Q: A lysine in a glycine-rich loop marks this site on KhpA, a bacterial RNA-binding protein. What is known about how an antibody Fv meets it?

KhpA: MKKLALLLVQTIVSHPEDVSVSEEISQDGLISLRLKVNPEDMGEVIGKSGKIIKAVRSLVKTSALKNGKHITLDLVDNNLT

Starting Fv: VH: QVQLQESGPGLVQPSQSLSITCTVSGFSLTHYVLHWVRQSPGKGLEWLGVIYHRGSTDYNAAFISRLSISKDNSKSQVFFKMNSLQTNDTAIYFCVRADEHGLALEYWGQGTLVTVSA VL: DVLMTQTPLSLPVSLGDQASISCRSSQTVLFENYGNIFEWYLQKPGQSPKLLIYKASNRQSGVPDRFSGSGSGTDFTLKISRVEAADLGVYYCFQELHSPNTFGGGTKLEIK

Backbone model:
């Protein structure tokens, strides 16, 4: 799931080298992915009514459900200074 | 210093096309996104569209059939073209740079008045 | 399209007064845990708009601390604690979450 999210976002953004995804699994088996991108890419990822992030989330969620897993994907606000 | 300057035709006849060039300085178009906004007495401020770092665009659906935004990074220019103008397209047209995160309209050009009149 | 409704349309004040301007959006402009994709702009007579507040509450560099933005989701307020002559003009709210991005109709801050 983590690699799929990373790959999808890396193909979209201007700074693919700055994309990272971290994963945490809760006690009840919920997988929480946290996505970081270069600050310059935030507007593009959020823009277009969130279509990009929603599309990535949908594909990752669908793939997780095929394996019987529940997943969330959240964009992290970050500063690269 | 960051500068944006619109250069347009001033007067356009109905049904003709509008072309405006935004020339920028003090920053690179490879690191910042640009928006187009117009202002008219009847409709106030209207967002028209945006061009992103790699040249992808998002257009206001009301204009998508007749609007094209493109750029030349090496010339520091963004191009606005709108077809089939009518008198209600009379407005001041602005090019606008977003902030370093690609959000918020940080720097505005002075605008160029376009009058559509027979 | 997301409708941005500003009230009042005109706000007459005396210099030194507090001013309060409201903006309501027809849909939430809060993006998940990032924040509100919402700004305030001031357009002085004969000038281009200038960014005052971004993410609903953050002052742009160079904006005096007498300007404060608040609210979240669909209801937003801009307050000016002591109006100066330089603050006169038209204030616009703007959302960037939903395409098309949309401005409010404006609030004119003017002398009584």

A: Every structure and outcome here is computed, and none has experimental confirmation. Numbering is sequential along each chain. Antibody residues are labelled heavy or light; all others, including that lysine, Lys48, belong to the target.

Q: Heavy Leu34, in CDR-H1, has no steady target contact. Is the L34M variant predicted to bind more tightly than the starting design?

A: No, about as tightly. Methionine makes no steady contact either, so the starting design remains the running best.

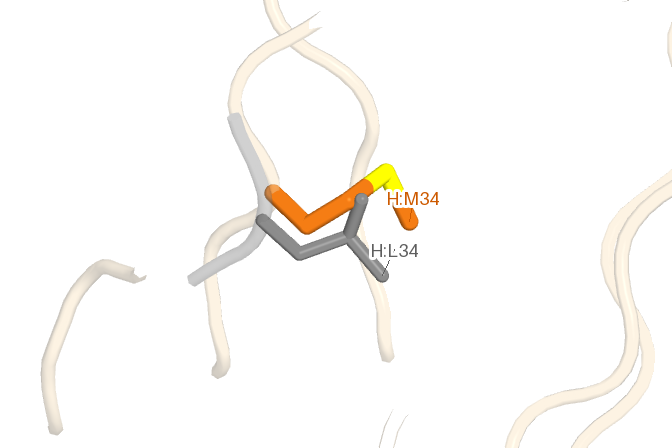
Heavy L34M has no target residue near enough to draw; close-ups show old side chains in gray, new ones in orange and target residues in blue. Only one of the repeated predictions is pictured each time, with dashes for its possible hydrogen bonds; a bond that most other predictions lack is treated as absent in the text.

Q: Light Phe31, in CDR-L1, rests against Ile46 and Ile53. Would F31V help or hurt?

A: It is predicted to hurt badly, and the complex cannot be placed with confidence. This design may depend on the large ring to cover those helical isoleucines.

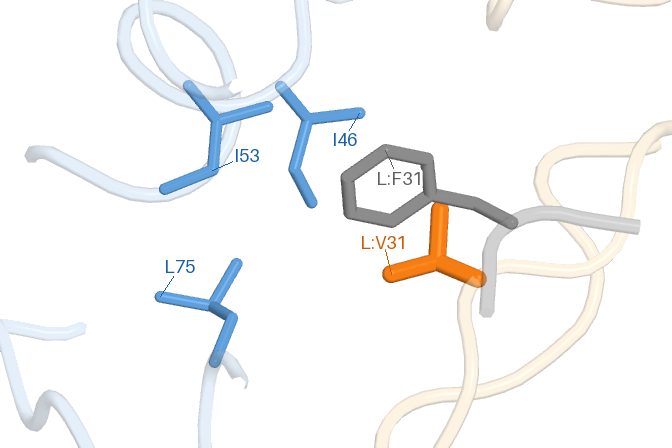
Light F31V is shown with Ile46, Ile53 and Leu75.

Q: The next step combines heavy R54V with light N33F/Y34M/S99Q. Heavy Arg54 hydrogen-bonds to the Ile12 backbone. Light Asn33 grazes Asp74 and Leu75, light Tyr34 lies against Met42, Ile46 and Asp77, and light Ser99 has a backbone hydrogen bond to Ser49. Could this weaken the interaction?

A: Yes, the predicted weakening is large. No reliable arrangement emerges, and no single mutation can be blamed.

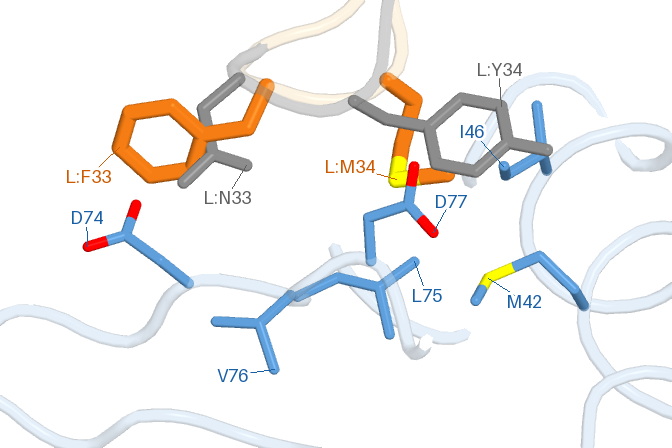
Light N33F/Y34M is shown with Met42, Ile46, Asp74, Leu75 and Asp77.

Q: Consider heavy H53L/E100R/H101T with light N33M. Heavy His53 meets Ser14 and hydrogen-bonds to the Glu40 backbone, heavy Glu100 brushes Pro39 and Glu40, and heavy His101 contacts Pro39 and the Gly43 backbone. Light Asn33 still only grazes the target. Is tighter binding expected?

A: Yes, and this becomes the running best. Heavy Arg100 forms a salt bridge with Glu40, heavy Leu53 leans on Ser14 and Glu40, heavy Thr101 keeps the Gly43 backbone bond, and light Met33 reaches Asp74. Light Leu97 loses its backbone bond to Ser49. Reversing the charge beside Glu40 plausibly helps, though the credit belongs to the group.

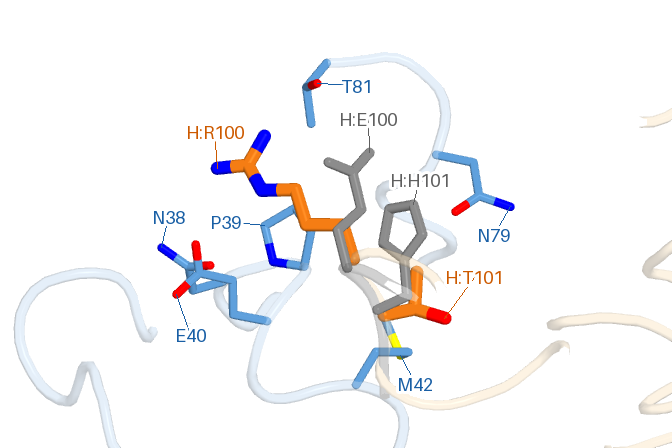
Heavy E100R/H101T is shown with Pro39, Glu40 and Met42.

Q: In this design, light Phe31 touches Ile46, Ile53 and Leu75. Would F31V help or hurt here?

A: Here it is predicted to help, and it is carried forward. Valine only skims the isoleucines, but the antibody shifts: heavy Asp58 forms a salt bridge with Lys48, and heavy Arg100 and Thr101 settle against Pro39, while heavy Tyr52 and Arg54 give up some contacts. The smaller residue may permit a fit that only works alongside the preceding mutations.

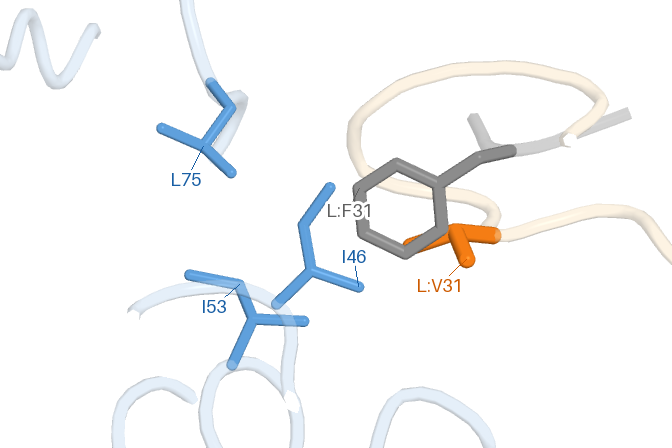
Light F31V is shown beside Ile46, Ile53 and Leu75.

Q: Heavy Arg100 lies against Pro39 and Glu40, forming a salt bridge with the latter. Could R100H weaken the interaction?

A: Yes, it likely weakens it greatly. Histidine keeps Pro39 and hydrogen-bonds to Asn79 and the Glu40 backbone, but the salt bridge disappears. A shorter, mostly neutral side chain probably suits that acid poorly.

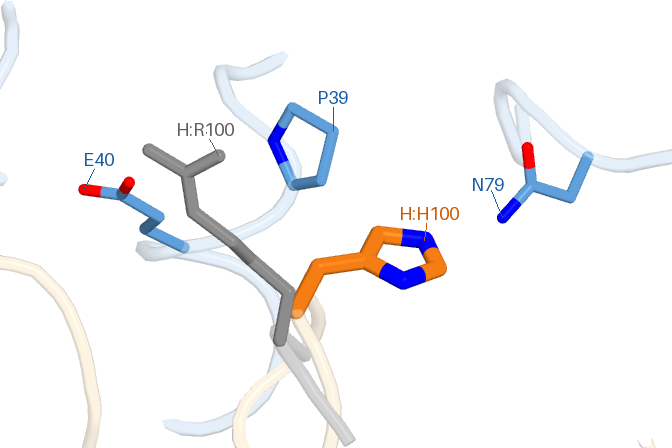
Heavy R100H is shown with Pro39, Glu40 and Asn79.

Q: Next comes heavy R54K/T101A/L103Y with light E32P. Heavy Arg54 now bonds to Ser14 and pairs with Glu44, heavy Thr101 touches Pro39 and Met42, and heavy Leu103 skims Met42, Gly43 and Ile46. Light Glu32 forms a salt bridge with Arg57. Is this variant predicted to bind more tightly?

A: No, about as tightly, so the running best stays. Both salt bridges go, heavy Lys54 keeps Ser14, heavy Ala101 keeps Met42, and light Pro32 grazes Asp74. Heavy Tyr103 presses against Gly43 and Ile46, perhaps offsetting the losses.

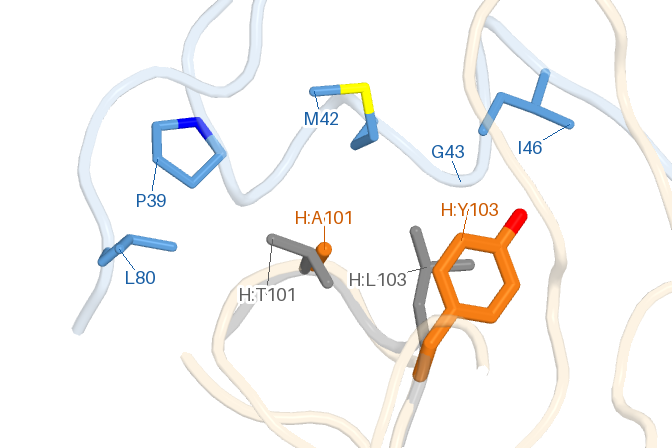
Heavy T101A/L103Y is shown with Pro39, Met42, Gly43 and Ile46.

Q: Would light E32N, alone at that partner of Arg57, help or hurt?

A: It is predicted to hurt. Asparagine hydrogen-bonds to Asp74 instead, and the antibody moves, breaking the bridge between heavy Asp58 and Lys48 and pulling heavy Thr101 off Pro39 and Met42. That movement may matter as much as the charge, since the proline-containing combination tolerates losing the glutamate.

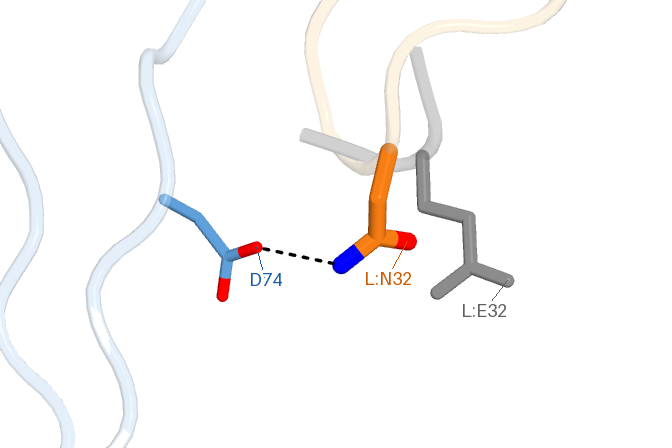
Light E32N is shown with Asp74, with the old binder laid onto the new pose.

Q: Light Ser99, in CDR-L3, now has no steady contact. Could S99P weaken the interaction?

A: Unlikely; it should strengthen it, and it joins the running best. Proline sits against Lys48. Its ring may suit the hydrocarbon stretch of lysine while stiffening the antibody loop.

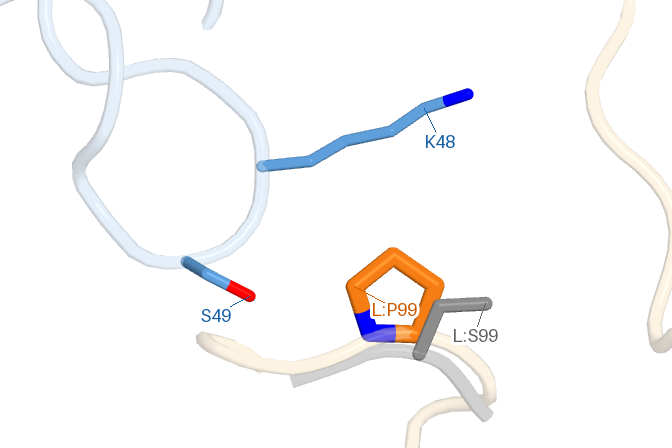
Light S99P is shown with Lys48 and Ser49.

Q: Heavy Arg100 still holds Pro39 and Glu40. Is the R100K variant expected to bind more tightly?

A: No, about as tightly, and arginine stays. Lysine reproduces the packing and the salt bridge, suggesting that a long, positive side chain is what counts.

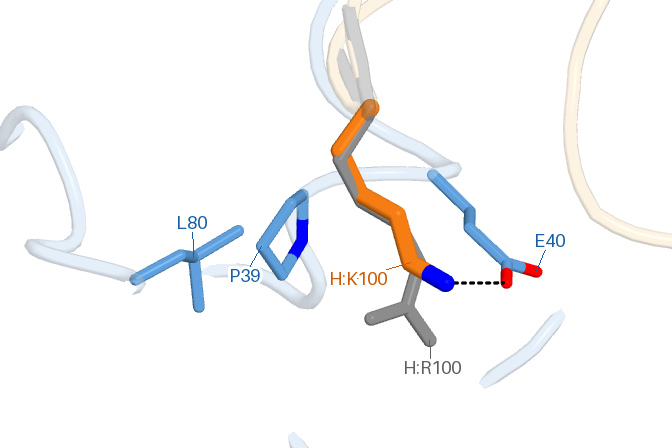
Heavy R100K is shown with Pro39, Glu40 and Leu80.

Q: Light Lys55, in CDR-L2, lies against Asp77 in a salt bridge. Would K55N help or hurt?

A: It is predicted to hurt a great deal. Asparagine has no steady target contact, probably lacking both the reach and the charge for Asp77. A new contact between heavy Leu103 and Ile46 does not compensate.

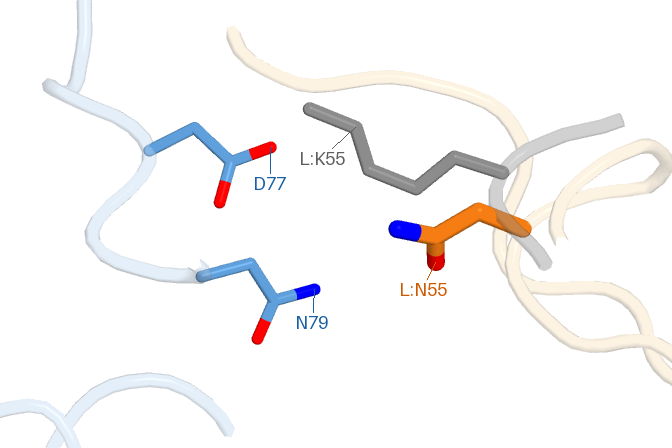
Light K55N is shown with Asp77 and Asn79.

Q: Light Leu97 again rests on Ser49, with a hydrogen bond between their backbones. Could L97I weaken the interaction?

A: Yes, it likely does. Isoleucine keeps both interactions, and light Val31 even gains Ile46, so the contacts do not explain the decline.

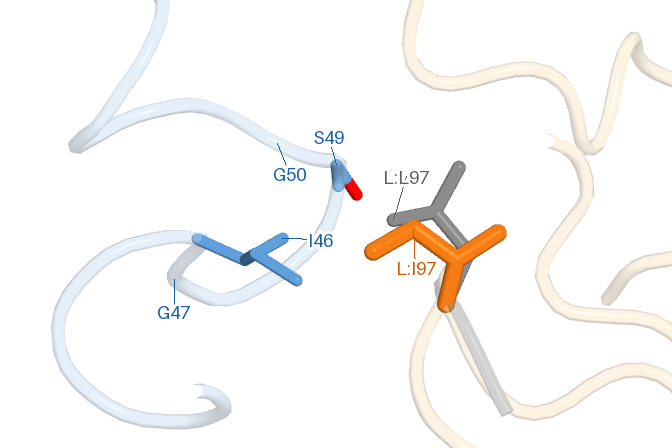
Light L97I is shown with Ile46, Gly47, Ser49 and Gly50.

Q: Heavy Leu53, in CDR-H2, leans on Glu40. Is tighter binding predicted with L53N?

A: No, weaker. Asparagine hardly reaches Glu40, although heavy Leu103 gains Met42. Leucine's nonpolar bulk probably covers the glutamate's carbon chain better.

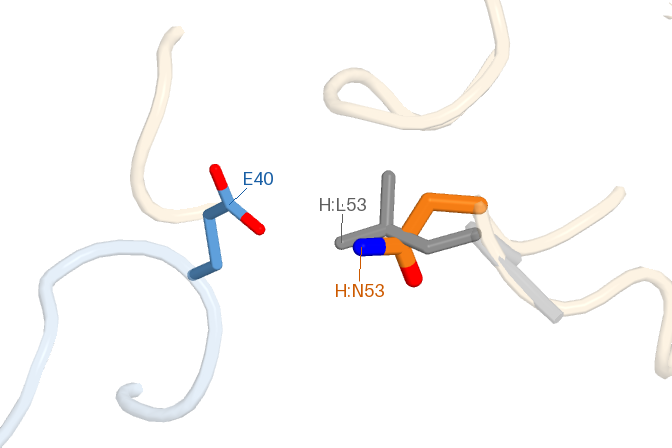
Heavy L53N is shown with Glu40.

Q: Returning to light Leu97, which sits against Ser49, would L97D help or hurt?

A: It is predicted to hurt severely, leaving no dependable model of the complex. Burying a charge against this loop may be costly, and the isoleucine result suggests that shape matters too.

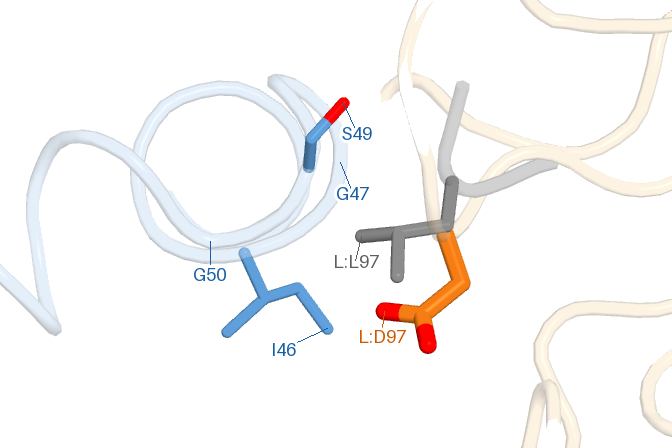
Light L97D is shown with Ile46, Gly47, Ser49 and Gly50.

Q: Take heavy L53I/R54W with light E32F/P99T. Heavy Leu53 touches Glu40, heavy Arg54 now just brushes Ser14, light Glu32 pairs with Arg57, and light Pro99 meets Lys48. Could these weaken the interaction?

A: Yes, they likely weaken it sharply, and the antibody's position becomes uncertain. Added aromatic bulk or lost contacts could be responsible, but the effects cannot be separated.

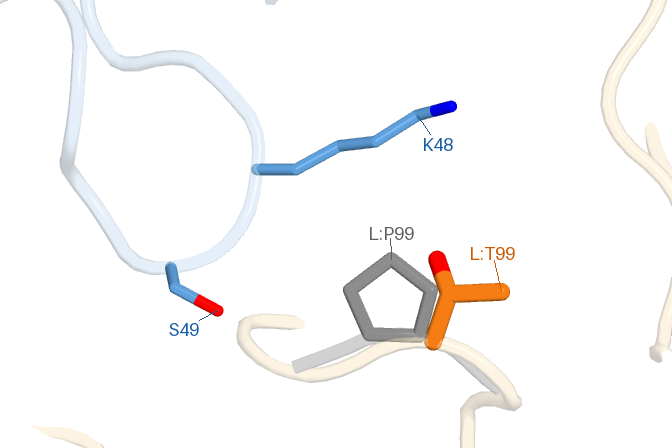
Light P99T is shown with Lys48 and Ser49, with the variant laid onto the earlier design's pose.

Q: Light His98 contacts Ser49 and hydrogen-bonds to it. Is the H98Y variant predicted to bind more tightly?

A: No, far less tightly. Tyrosine still touches Ser49 but loses the hydrogen bond, perhaps because its polar tip lies too far out.

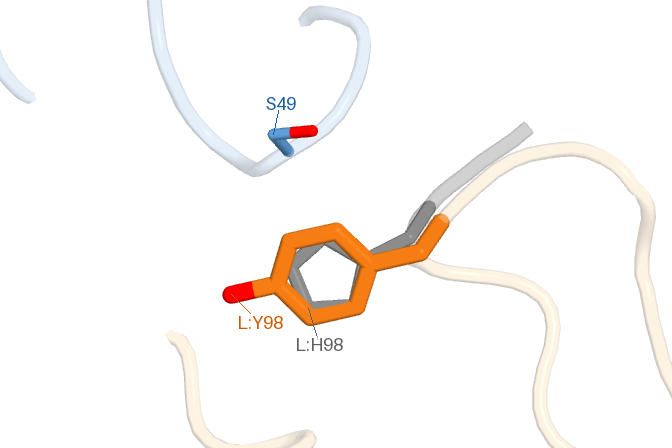
Light H98Y is shown with Ser49.

Q: Light Glu96, in CDR-L3, has no steady target contact. Would E96M help or hurt?

A: It is predicted to help, and it is kept. Methionine has no steady contact either, but heavy Leu103 now rests on Ile46. That contact also appears with light K55N, so it is an incomplete explanation. Removing a charge may help the neighbouring loops settle.

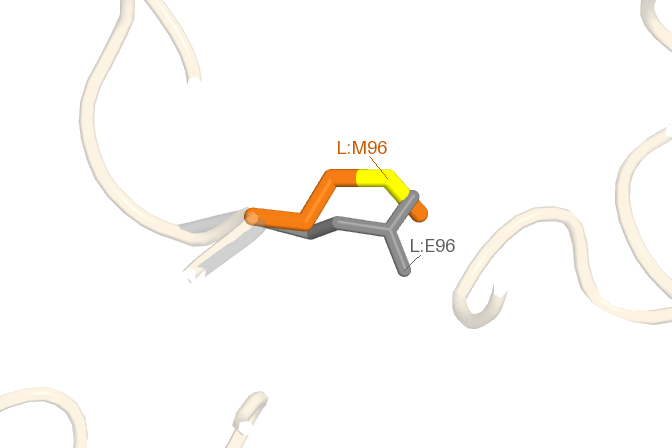
Light E96M has no target residue near enough to draw.

Q: Which design comes out best overall?

A: The one with heavy H53L/E100R/H101T and light F31V/N33M/E96M/S99P. It is predicted to bind far better than the start, with a confidently modelled interface.

Final Fv: VH: QVQLQESGPGLVQPSQSLSITCTVSGFSLTHYVLHWVRQSPGKGLEWLGVIYLRGSTDYNAAFISRLSISKDNSKSQVFFKMNSLQTNDTAIYFCVRADRTGLALEYWGQGTLVTVSA VL: DVLMTQTPLSLPVSLGDQASISCRSSQTVLVEMYGNIFEWYLQKPGQSPKLLIYKASNRQSGVPDRFSGSGSGTDFTLKISRVEAADLGVYYCFQMLHPPNTFGGGTKLEIK

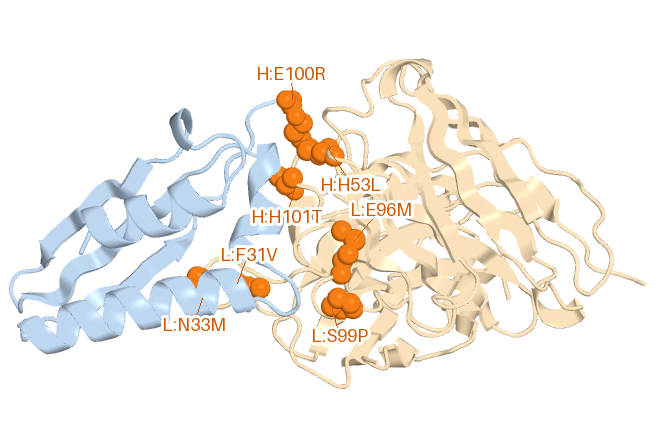
The whole final complex shows the target in pale blue, the binder in pale orange and the side chains that differ from the start as orange spheres.

Q: What does this target want from a binder?

A: The predictions favor long, positive side chains facing its acids: arginine or lysine at heavy 100 for Glu40, and lysine at light 55 for Asp77. Its basic residues meet acids, with heavy Asp58 at Lys48 and light Glu32 at Arg57. At Lys48 and Ser49, they favor light Leu97, hydrogen-bonding light His98 and light Pro99, with methionine rather than glutamate nearby at light 96.

Nonpolar packing completes the modelled interface. Heavy Leu53 covers Glu40, and heavy Thr101, heavy Leu103 and light Tyr34 share the patch around Pro39, Met42 and Ile46. Light Met33 fits among Ile53, Lys54, Arg57 and Leu73, with a backbone bond to Leu75.

The predictions argue against histidine at heavy 100, asparagine at heavy 53, light 32 or light 55, isoleucine or aspartate at light 97, and tyrosine at light 98. They favor valine at light 31 only once the accompanying mutations are in place.